# Mutating a nanobody against a cupin domain protein

The surface this nanobody covers is mostly loops, bordered by strands and a short helical stretch, and it mixes charged, polar and hydrophobic side chains. It belongs to a cupin type-2 domain-containing protein from Actinomycetes. All structures and effects on binding described here are computed, not measured in a laboratory.

Target sequence: MEDMNIPVNSPDTFGPADNESTAGMSTVRVLADAPAANPDRNVPAVSRLFQGDHANIIAFNFLPGQQLQDHKAAHPIIVQALRGTLDFTCGDETVRLEPGVAVHLPAYVIHRVDCPEDASADGNVLMLTMLTAEKV

Starting nanobody: EVQLVESGGGLVQPGGSLTLSCAASGFTVNTYSMAWYRQAPGKKRELVAGIWSNGRLYYMDSVKGRFTISRDNAKNSVYLQMNSLRAEDTAVYYCAAIDERLVFPEDYWGQGTLVTVSS

Structure prediction before any mutation:
Amino acid sequence: MEDMNIPVNSPDTFGPADNESTAGMSTVRVLADAPAANPDRNVPAVSRLFQGDHANIIAFNFLPGQQLQDHKAAHPIIVQALRGTLDFTCGDETVRLEPGVAVHLPAYVIHRVDCPEDASADGNVLMLTMLTAEKV
Amino acid sequence: EVQLVESGGGLVQPGGSLTLSCAASGFTVNTYSMAWYRQAPGKKRELVAGIWSNGRLYYMDSVKGRFTISRDNAKNSVYLQMNSLRAEDTAVYYCAAIDERLVFPEDYWGQGTLVTVSS
């Protein structure tokens, strides 16, 4: 019942991509191109950086106390914190994301992300890779 | 349908106090982030104080220690207690509700209530 109110995100949820894949190599500079943090909101700043072959890259920039409440992705995801500290929660399990930690989830698994109060005031960057079947 | 109705604005002397109220309908105030914004003539609207859905509080620097935001879930209302008022606090004050379930939250606004701080 409460699951009916849980948002489902796809790559299009995050707007137009800054860049698209080509026939060759594509480079994404996630930390350089991450959006500026937004202190006026309780949600992180977000930008869709790359629409690629079987993958999309989205960057979030969190300030302490900001959160993404319970949500799902329509595709499998890999998430990593590239800078700073975040808490990733799925069910009853919480993983501290710091550089060097990656989390994988299948599509439609409910999760949330919280930026702890003692995290970096300069911003905490999450890289979300959505693993799509085709370019979406 | 989300509706927000502000009240409590008025004329007050410098150093005085005023309580703004925001009555909400169409949602429960503890499920959204609630905020007070203000806009003085010729200036951009600015965030004054907020109470997030998880209970965290925000205050802009110039009002810290003078203003207090609070929430009354039984009355589905949010308040801004404004103490030690100054002339620069003169503005139209708006209550806002923010749906944090979305990555691009929708903002819902009241009509505003005028606060004038003048001798």
């Amino acid at each position: 019942m409460e699951d009916m109110n849980i948002p489902v995100n796809s790559p299009d949820t995050f707007g137009p991509a800054d860049n698209e894949s080509t026939a060759g190599m594509s480079t994404v500079r996630v930390l350089a191109d991450a959006p500026a943090a937004n202190p006026d909101r309780n949600v992180p700043a977000v930008s869709r950086l790359f629409q690629g072959d079987h993958a999309n890259i989205i960057a979030f920039n969190f300030l302490p106390g900001q959160q993404l409440q319970d949500h799902k992705a329509a595709h499998p995801i890999i998430v990593q914190a590239l800078r700073g500290t975040l808490d990733f929660t799925c069910g009853d399990e919480t993983v501290r994301l710091e550089p060097g930690v990656a989390v994988h989830l299948p599509a439609y698994v409910i999760h949330r992300v919280d930026c702890p109060e003692d995290a970096s005031a300069d911003g905490n960057v999450l890289m979300l890779t959505m693993l799509t079947a085709e370019k979406v | 349908e989300v509706q927000l109705v502000e009240s409590g604005g008025g004329l007050v002397q410098p150093g005085g106090s005023l309580t703004l109220s925001c009555a909400a309908s169409g949602f429960t105030v503890n499920t959204y982030s609630m905020a007070w914004y203000r806009q003085a003539p010729g200036k951009k609207r600015e965030l004054v104080a907020g109470i997030w859905s998880n209970g965290r509080l925000y205050y802009m620097d110039s009002v810290k220690g003078r203003f207090t935001i609070s929430r009354d879930n039984a009355k589905n209302s949010v308040y801004l207690q404004m103490n030690s008022l100054r002339a620069e606090d003169t503005a139209v004050y708006y209550c806002a509700a923010i749906d944090e379930r979305l990555v691009f939250p929708e903002d819902y606004w009241g009509q505003g209530t005028l606060v004038t701080v003048s001798s």

Residues are numbered sequentially along each chain, without an antibody numbering scheme. The binder's CDR2 loop faces target N42, P64, G65, Q69 and E117, while CDR3 reaches across to P7, F14, R41, V43 and V46. Each mutant is made from the baseline, the best design so far, and compared with it.

## R56K

Binder R56, in CDR2, forms a salt bridge with target E117, hydrogen-bonds to the P64 backbone and rests against G65. The model suggests that R56K leaves affinity far lower than before.

No reliable pose emerges. Lysine keeps the charge, so the site probably also needs arginine's reach or its broad, hydrogen-bonding guanidinium group.

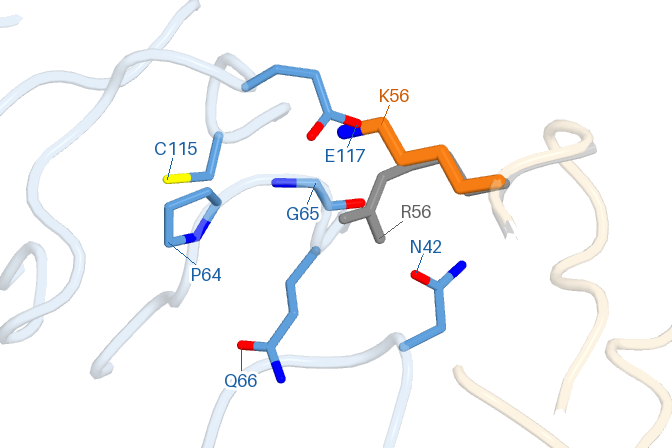
R56K laid onto the baseline pose, with the old side chain gray, the new one orange and target residues, including P64, G65 and E117, blue. Throughout, dashed lines are the polar contacts of just the one model drawn; some don't hold up in repeat predictions, and the text doesn't count them.

## S53T

In CDR2, binder S53 hydrogen-bonds to target Q69. The S53T mutant is predicted to bind more tightly than the baseline.

Threonine bonds to Q67 as well as Q69. Binder N54 gains hydrogen bonds to target N42 and the G65 backbone, while binder E100 loses its bond to N42. The added methyl may orient the hydroxyl and steady the loop. S53T is carried forward.

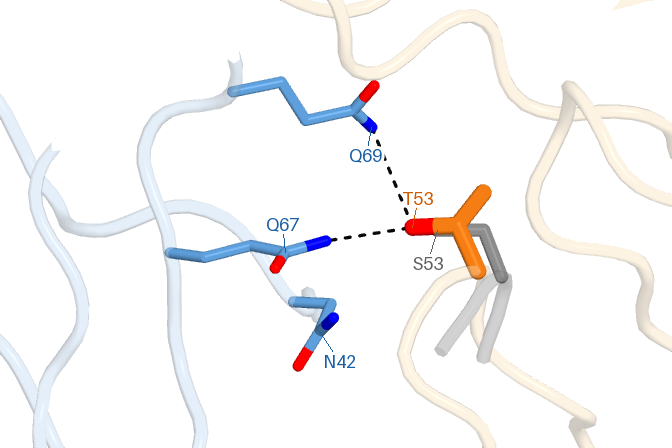
S53T with target N42, Q67 and Q69.

## L102Y

Binder L102, in CDR3, only grazes target V43. With L102Y, predicted binding moves upward.

Tyrosine lies against target P7, and the favorable pairing of an aromatic ring with proline may explain the gain. The baseline becomes S53T+L102Y.

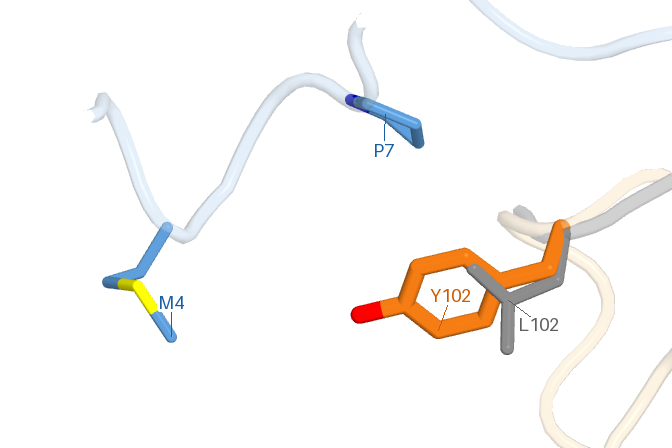
L102Y with target M4 and P7.

## T53L

Binder T53 hydrogen-bonds to target Q67 and Q69. The computed verdict on T53L is that it strongly destabilizes binding.

The mutant cannot be placed with confidence. Leucine's side chain makes no hydrogen bonds, which likely suits these glutamines poorly.

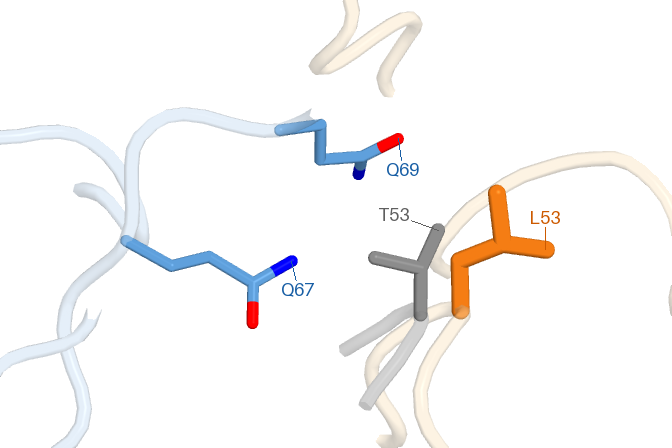
T53L with target Q67 and Q69.

## W52Y

Binder W52, in CDR2, presses against target N42. According to the model, W52Y leaves affinity much lower.

Tyrosine still meets N42, but binder T53 loses its bond to target Q67, and binder N54 loses its hold on G65 and Q67. The larger tryptophan ring may help position its neighbors.

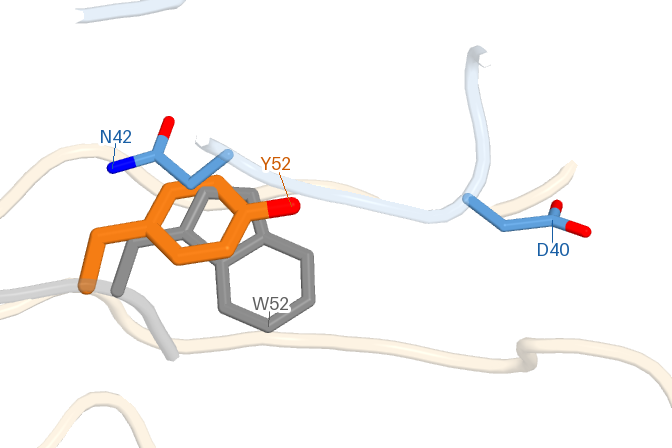
W52Y with target D40 and N42.

## E100I

In the baseline, binder E100 of CDR3 sits against target V43. The E100I mutant is expected to bind far less tightly.

Its pose is uncertain. Although isoleucine looks a natural partner for valine, glutamate hydrogen-bonded to target N42, Q67 and Q69 in the starting design, so these surroundings may require a polar tip.

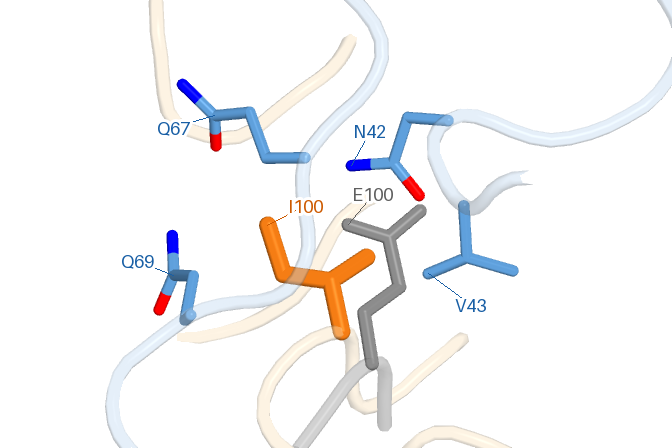
E100I with target N42, V43, Q67 and Q69.

## W52L

W52L replaces the binder ring that contacts target N42 with a smaller, aliphatic side chain. Predicted binding falls steeply.

Leucine keeps the N42 contact, but binder framework residue L47 parts from target D40, and binder N54 from Q67. New hydrogen bonds from CDR3 to target N42 and the N5 backbone apparently cannot compensate. Again, tryptophan's bulk seems to support the surrounding interface.

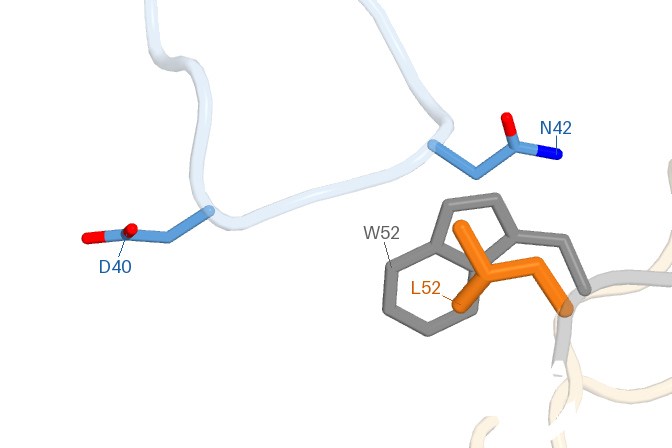
W52L with target D40 and N42.

## T53Q

T53Q puts a longer amide in place of the binder hydroxyl that bonds to target Q67 and Q69. The model rates it roughly neutral for binding.

Glutamine keeps a hydrogen bond to Q67 and leans on Q69, while binder E100 gains a bond to the target's N42 backbone. Preserving the Q67 bond may be what matters. The baseline keeps threonine.

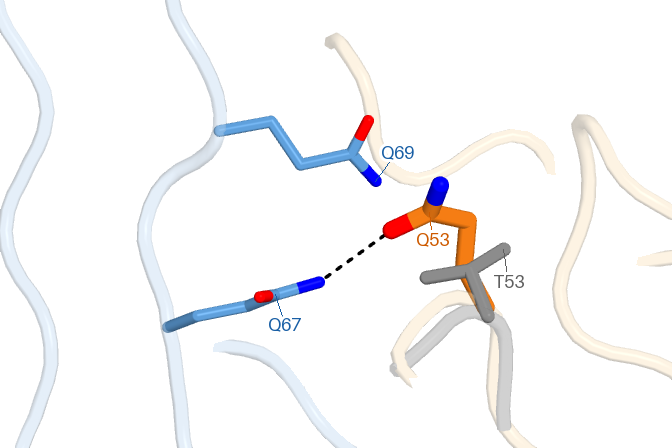
T53Q with target Q67 and Q69.

## P105Q

Binder P105, in CDR3, rests on target V43. The model suggests that P105Q leaves affinity far below the baseline's.

There is no dependable pose to inspect. Proline plausibly supplies both a nonpolar contact and a backbone constraint that glutamine lacks.

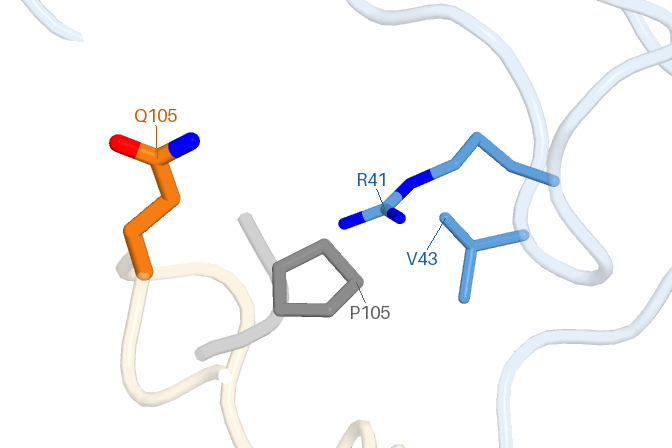
P105Q laid onto the baseline pose, with target R41 and V43.

## R56N

R56N shortens and neutralizes the binder side chain that engages target P64, G65 and E117. This mutant is predicted to bind much less tightly.

Asparagine only brushes E117, and the salt bridge and backbone hydrogen bond are gone. Together with R56K, this suggests that both arginine's charge and its shape contribute.

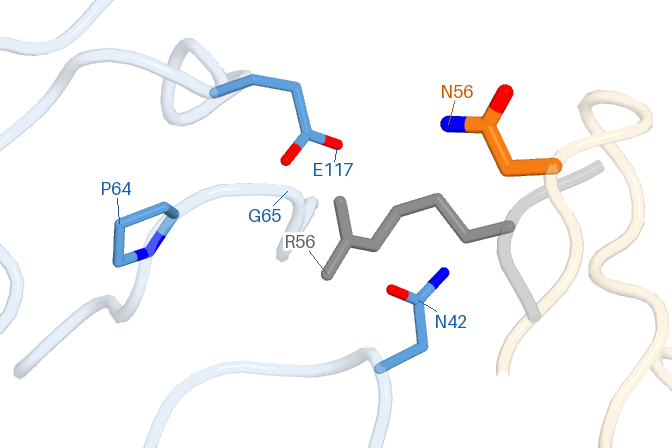
R56N with target N42, P64, G65 and E117.

## R101K

Binder R101, in CDR3, makes only glancing contact with target N5, P7 and Q69. R101K sends computed binding sharply downward.

The nanobody shifts, and lysine finds no lasting partner on the target. Arginine's faint contacts do not explain so large a loss.

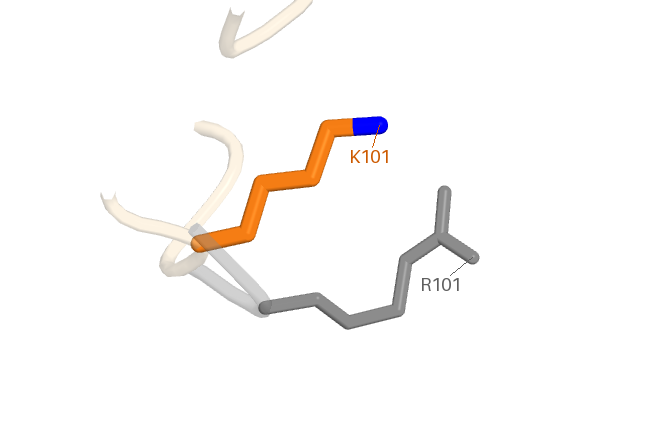
R101K with the old binder laid onto the new pose and no target residue close enough to draw.

## E100L

E100L places leucine where the binder's glutamate meets target V43. The mutation is modelled as highly destabilizing for binding.

As with isoleucine, no trustworthy pose results. Two differently branched hydrophobic residues fare alike, which points to lost polarity or charge as the likely cause.

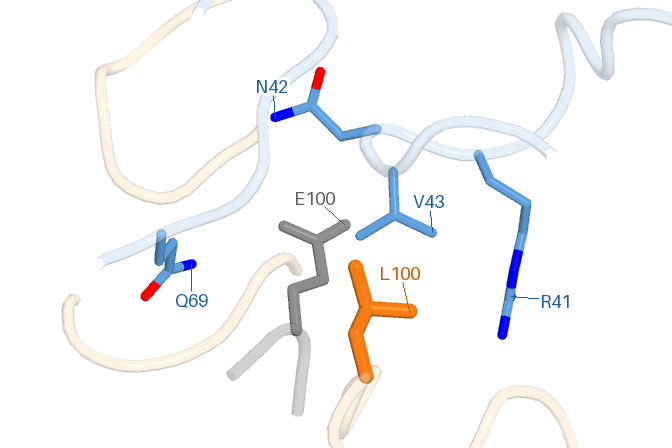
E100L laid onto the baseline pose, with target R41, N42, V43 and Q69.

## T53S

T53S returns the binder residue bonded to target Q67 and Q69 to serine, now with Y102 present. The model puts affinity far lower than before.

Serine holds Q69 but loses Q67, as does neighboring N54, while binder E100 trades target V43 for N42 and Q69. Across the residues tried at position 53, those that bond to Q67 fare best, suggesting that this bond matters.

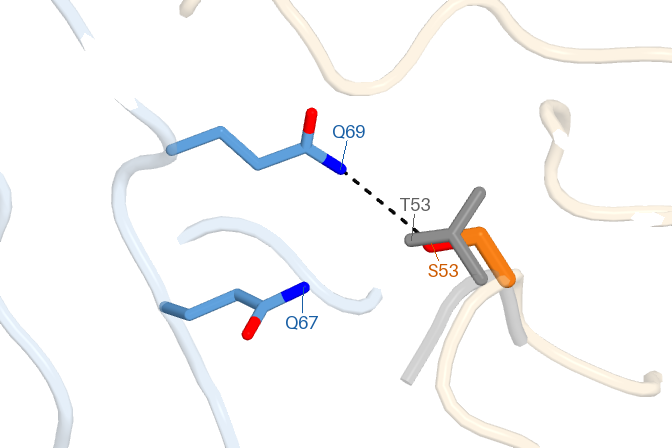
T53S with target Q67 and Q69.

## Y58R

Binder Y58, in CDR2, skims target P39 and D40. The Y58R mutant is expected to bind more tightly than the baseline.

Arginine forms a salt bridge with D40, lies against P39 and hydrogen-bonds to its backbone. Binder W52 also gains contact with target D40 and R41. A long, positive side chain probably complements this acidic spot. The baseline becomes S53T+Y58R+L102Y.

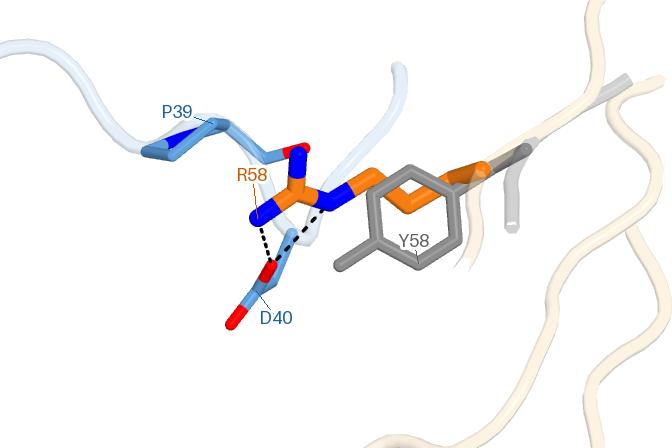
Y58R with target P39 and D40.

## Y102I

Binder Y102 lies against target P7. With Y102I, predicted binding moves downward.

Isoleucine makes no consistent target contact, although binder V103 picks up target T13. Leucine also did little here, so an aromatic ring seems better able to reach the proline.

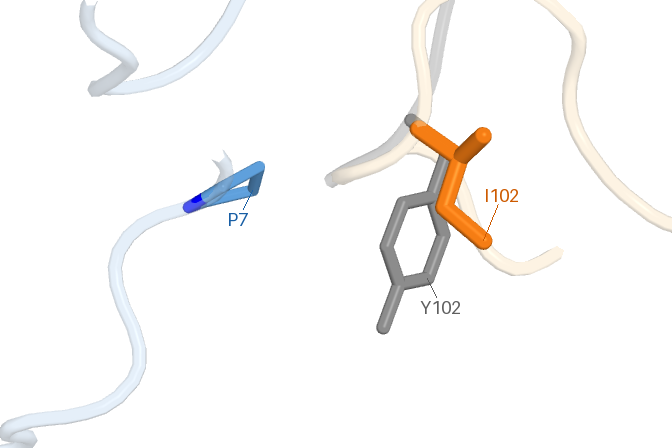
Y102I with target P7.

## R101W

R101W introduces a bulky ring where the binder's arginine lightly touches target N5, P7 and Q69. The computed verdict is a severe destabilization of binding.

The pose is unresolved, leaving the cause unclear. Since lysine also fares badly, arginine may help shape CDR3 in a way its target contacts do not reveal.

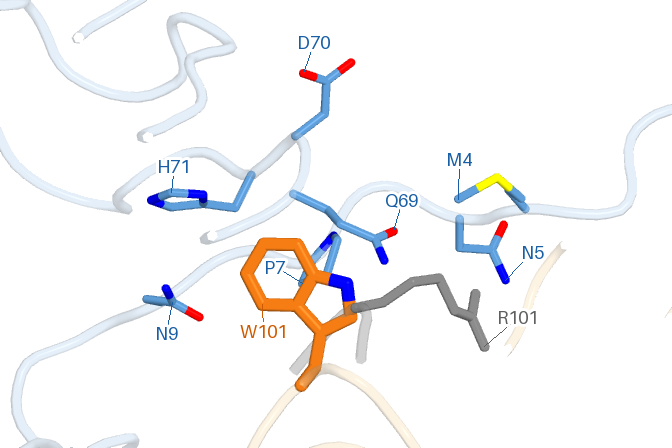
R101W laid onto the baseline pose, with target residues including N5, P7 and Q69.

## S53T+Y58R+L102Y

The best design overall carries S53T+Y58R+L102Y. It is predicted to bind far better than the starting nanobody, and its interface is modelled with confidence.

Final sequence: EVQLVESGGGLVQPGGSLTLSCAASGFTVNTYSMAWYRQAPGKKRELVAGIWTNGRLRYMDSVKGRFTISRDNAKNSVYLQMNSLRAEDTAVYYCAAIDERYVFPEDYWGQGTLVTVSS

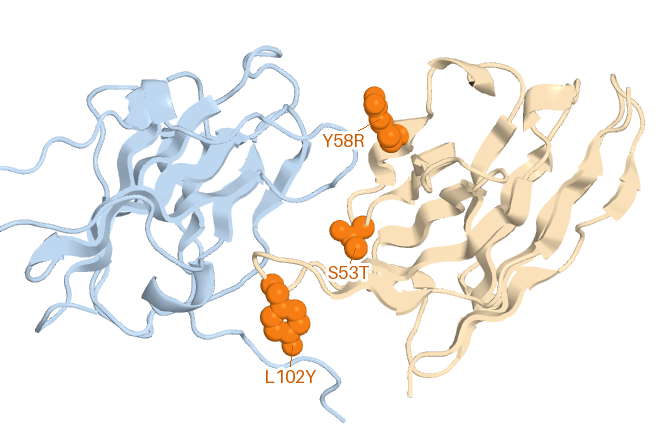
The final complex, with the target pale blue, the binder pale orange and the side chains changed by S53T+Y58R+L102Y as orange spheres.

## What this target wants from a binder

In CDR2, the predictions favor arginines at 56 and 58, each pairing with a target acid (E117 and D40, respectively) and hydrogen-bonding to nearby backbone. They also favor tryptophan at 52, against target D40 to N42, and a polar residue at 53 that reaches target Q67, either threonine or glutamine.

In CDR3, they favor glutamate at 100 beside target N42, arginine at 101, tyrosine at 102 against target P7 and proline at 105 against target V43. Binder V103 and F104 cover the target's hydrophobic F14 and V46, and binder D107 pairs with target R41, though none of these positions was varied.

The predictions argue against aliphatic residues at 53, 100 and 102, serine at 53, smaller side chains at 52 and 56, and glutamine at 105. They also disfavor lysine in place of arginine at 56 or 101, even though it preserves the charge.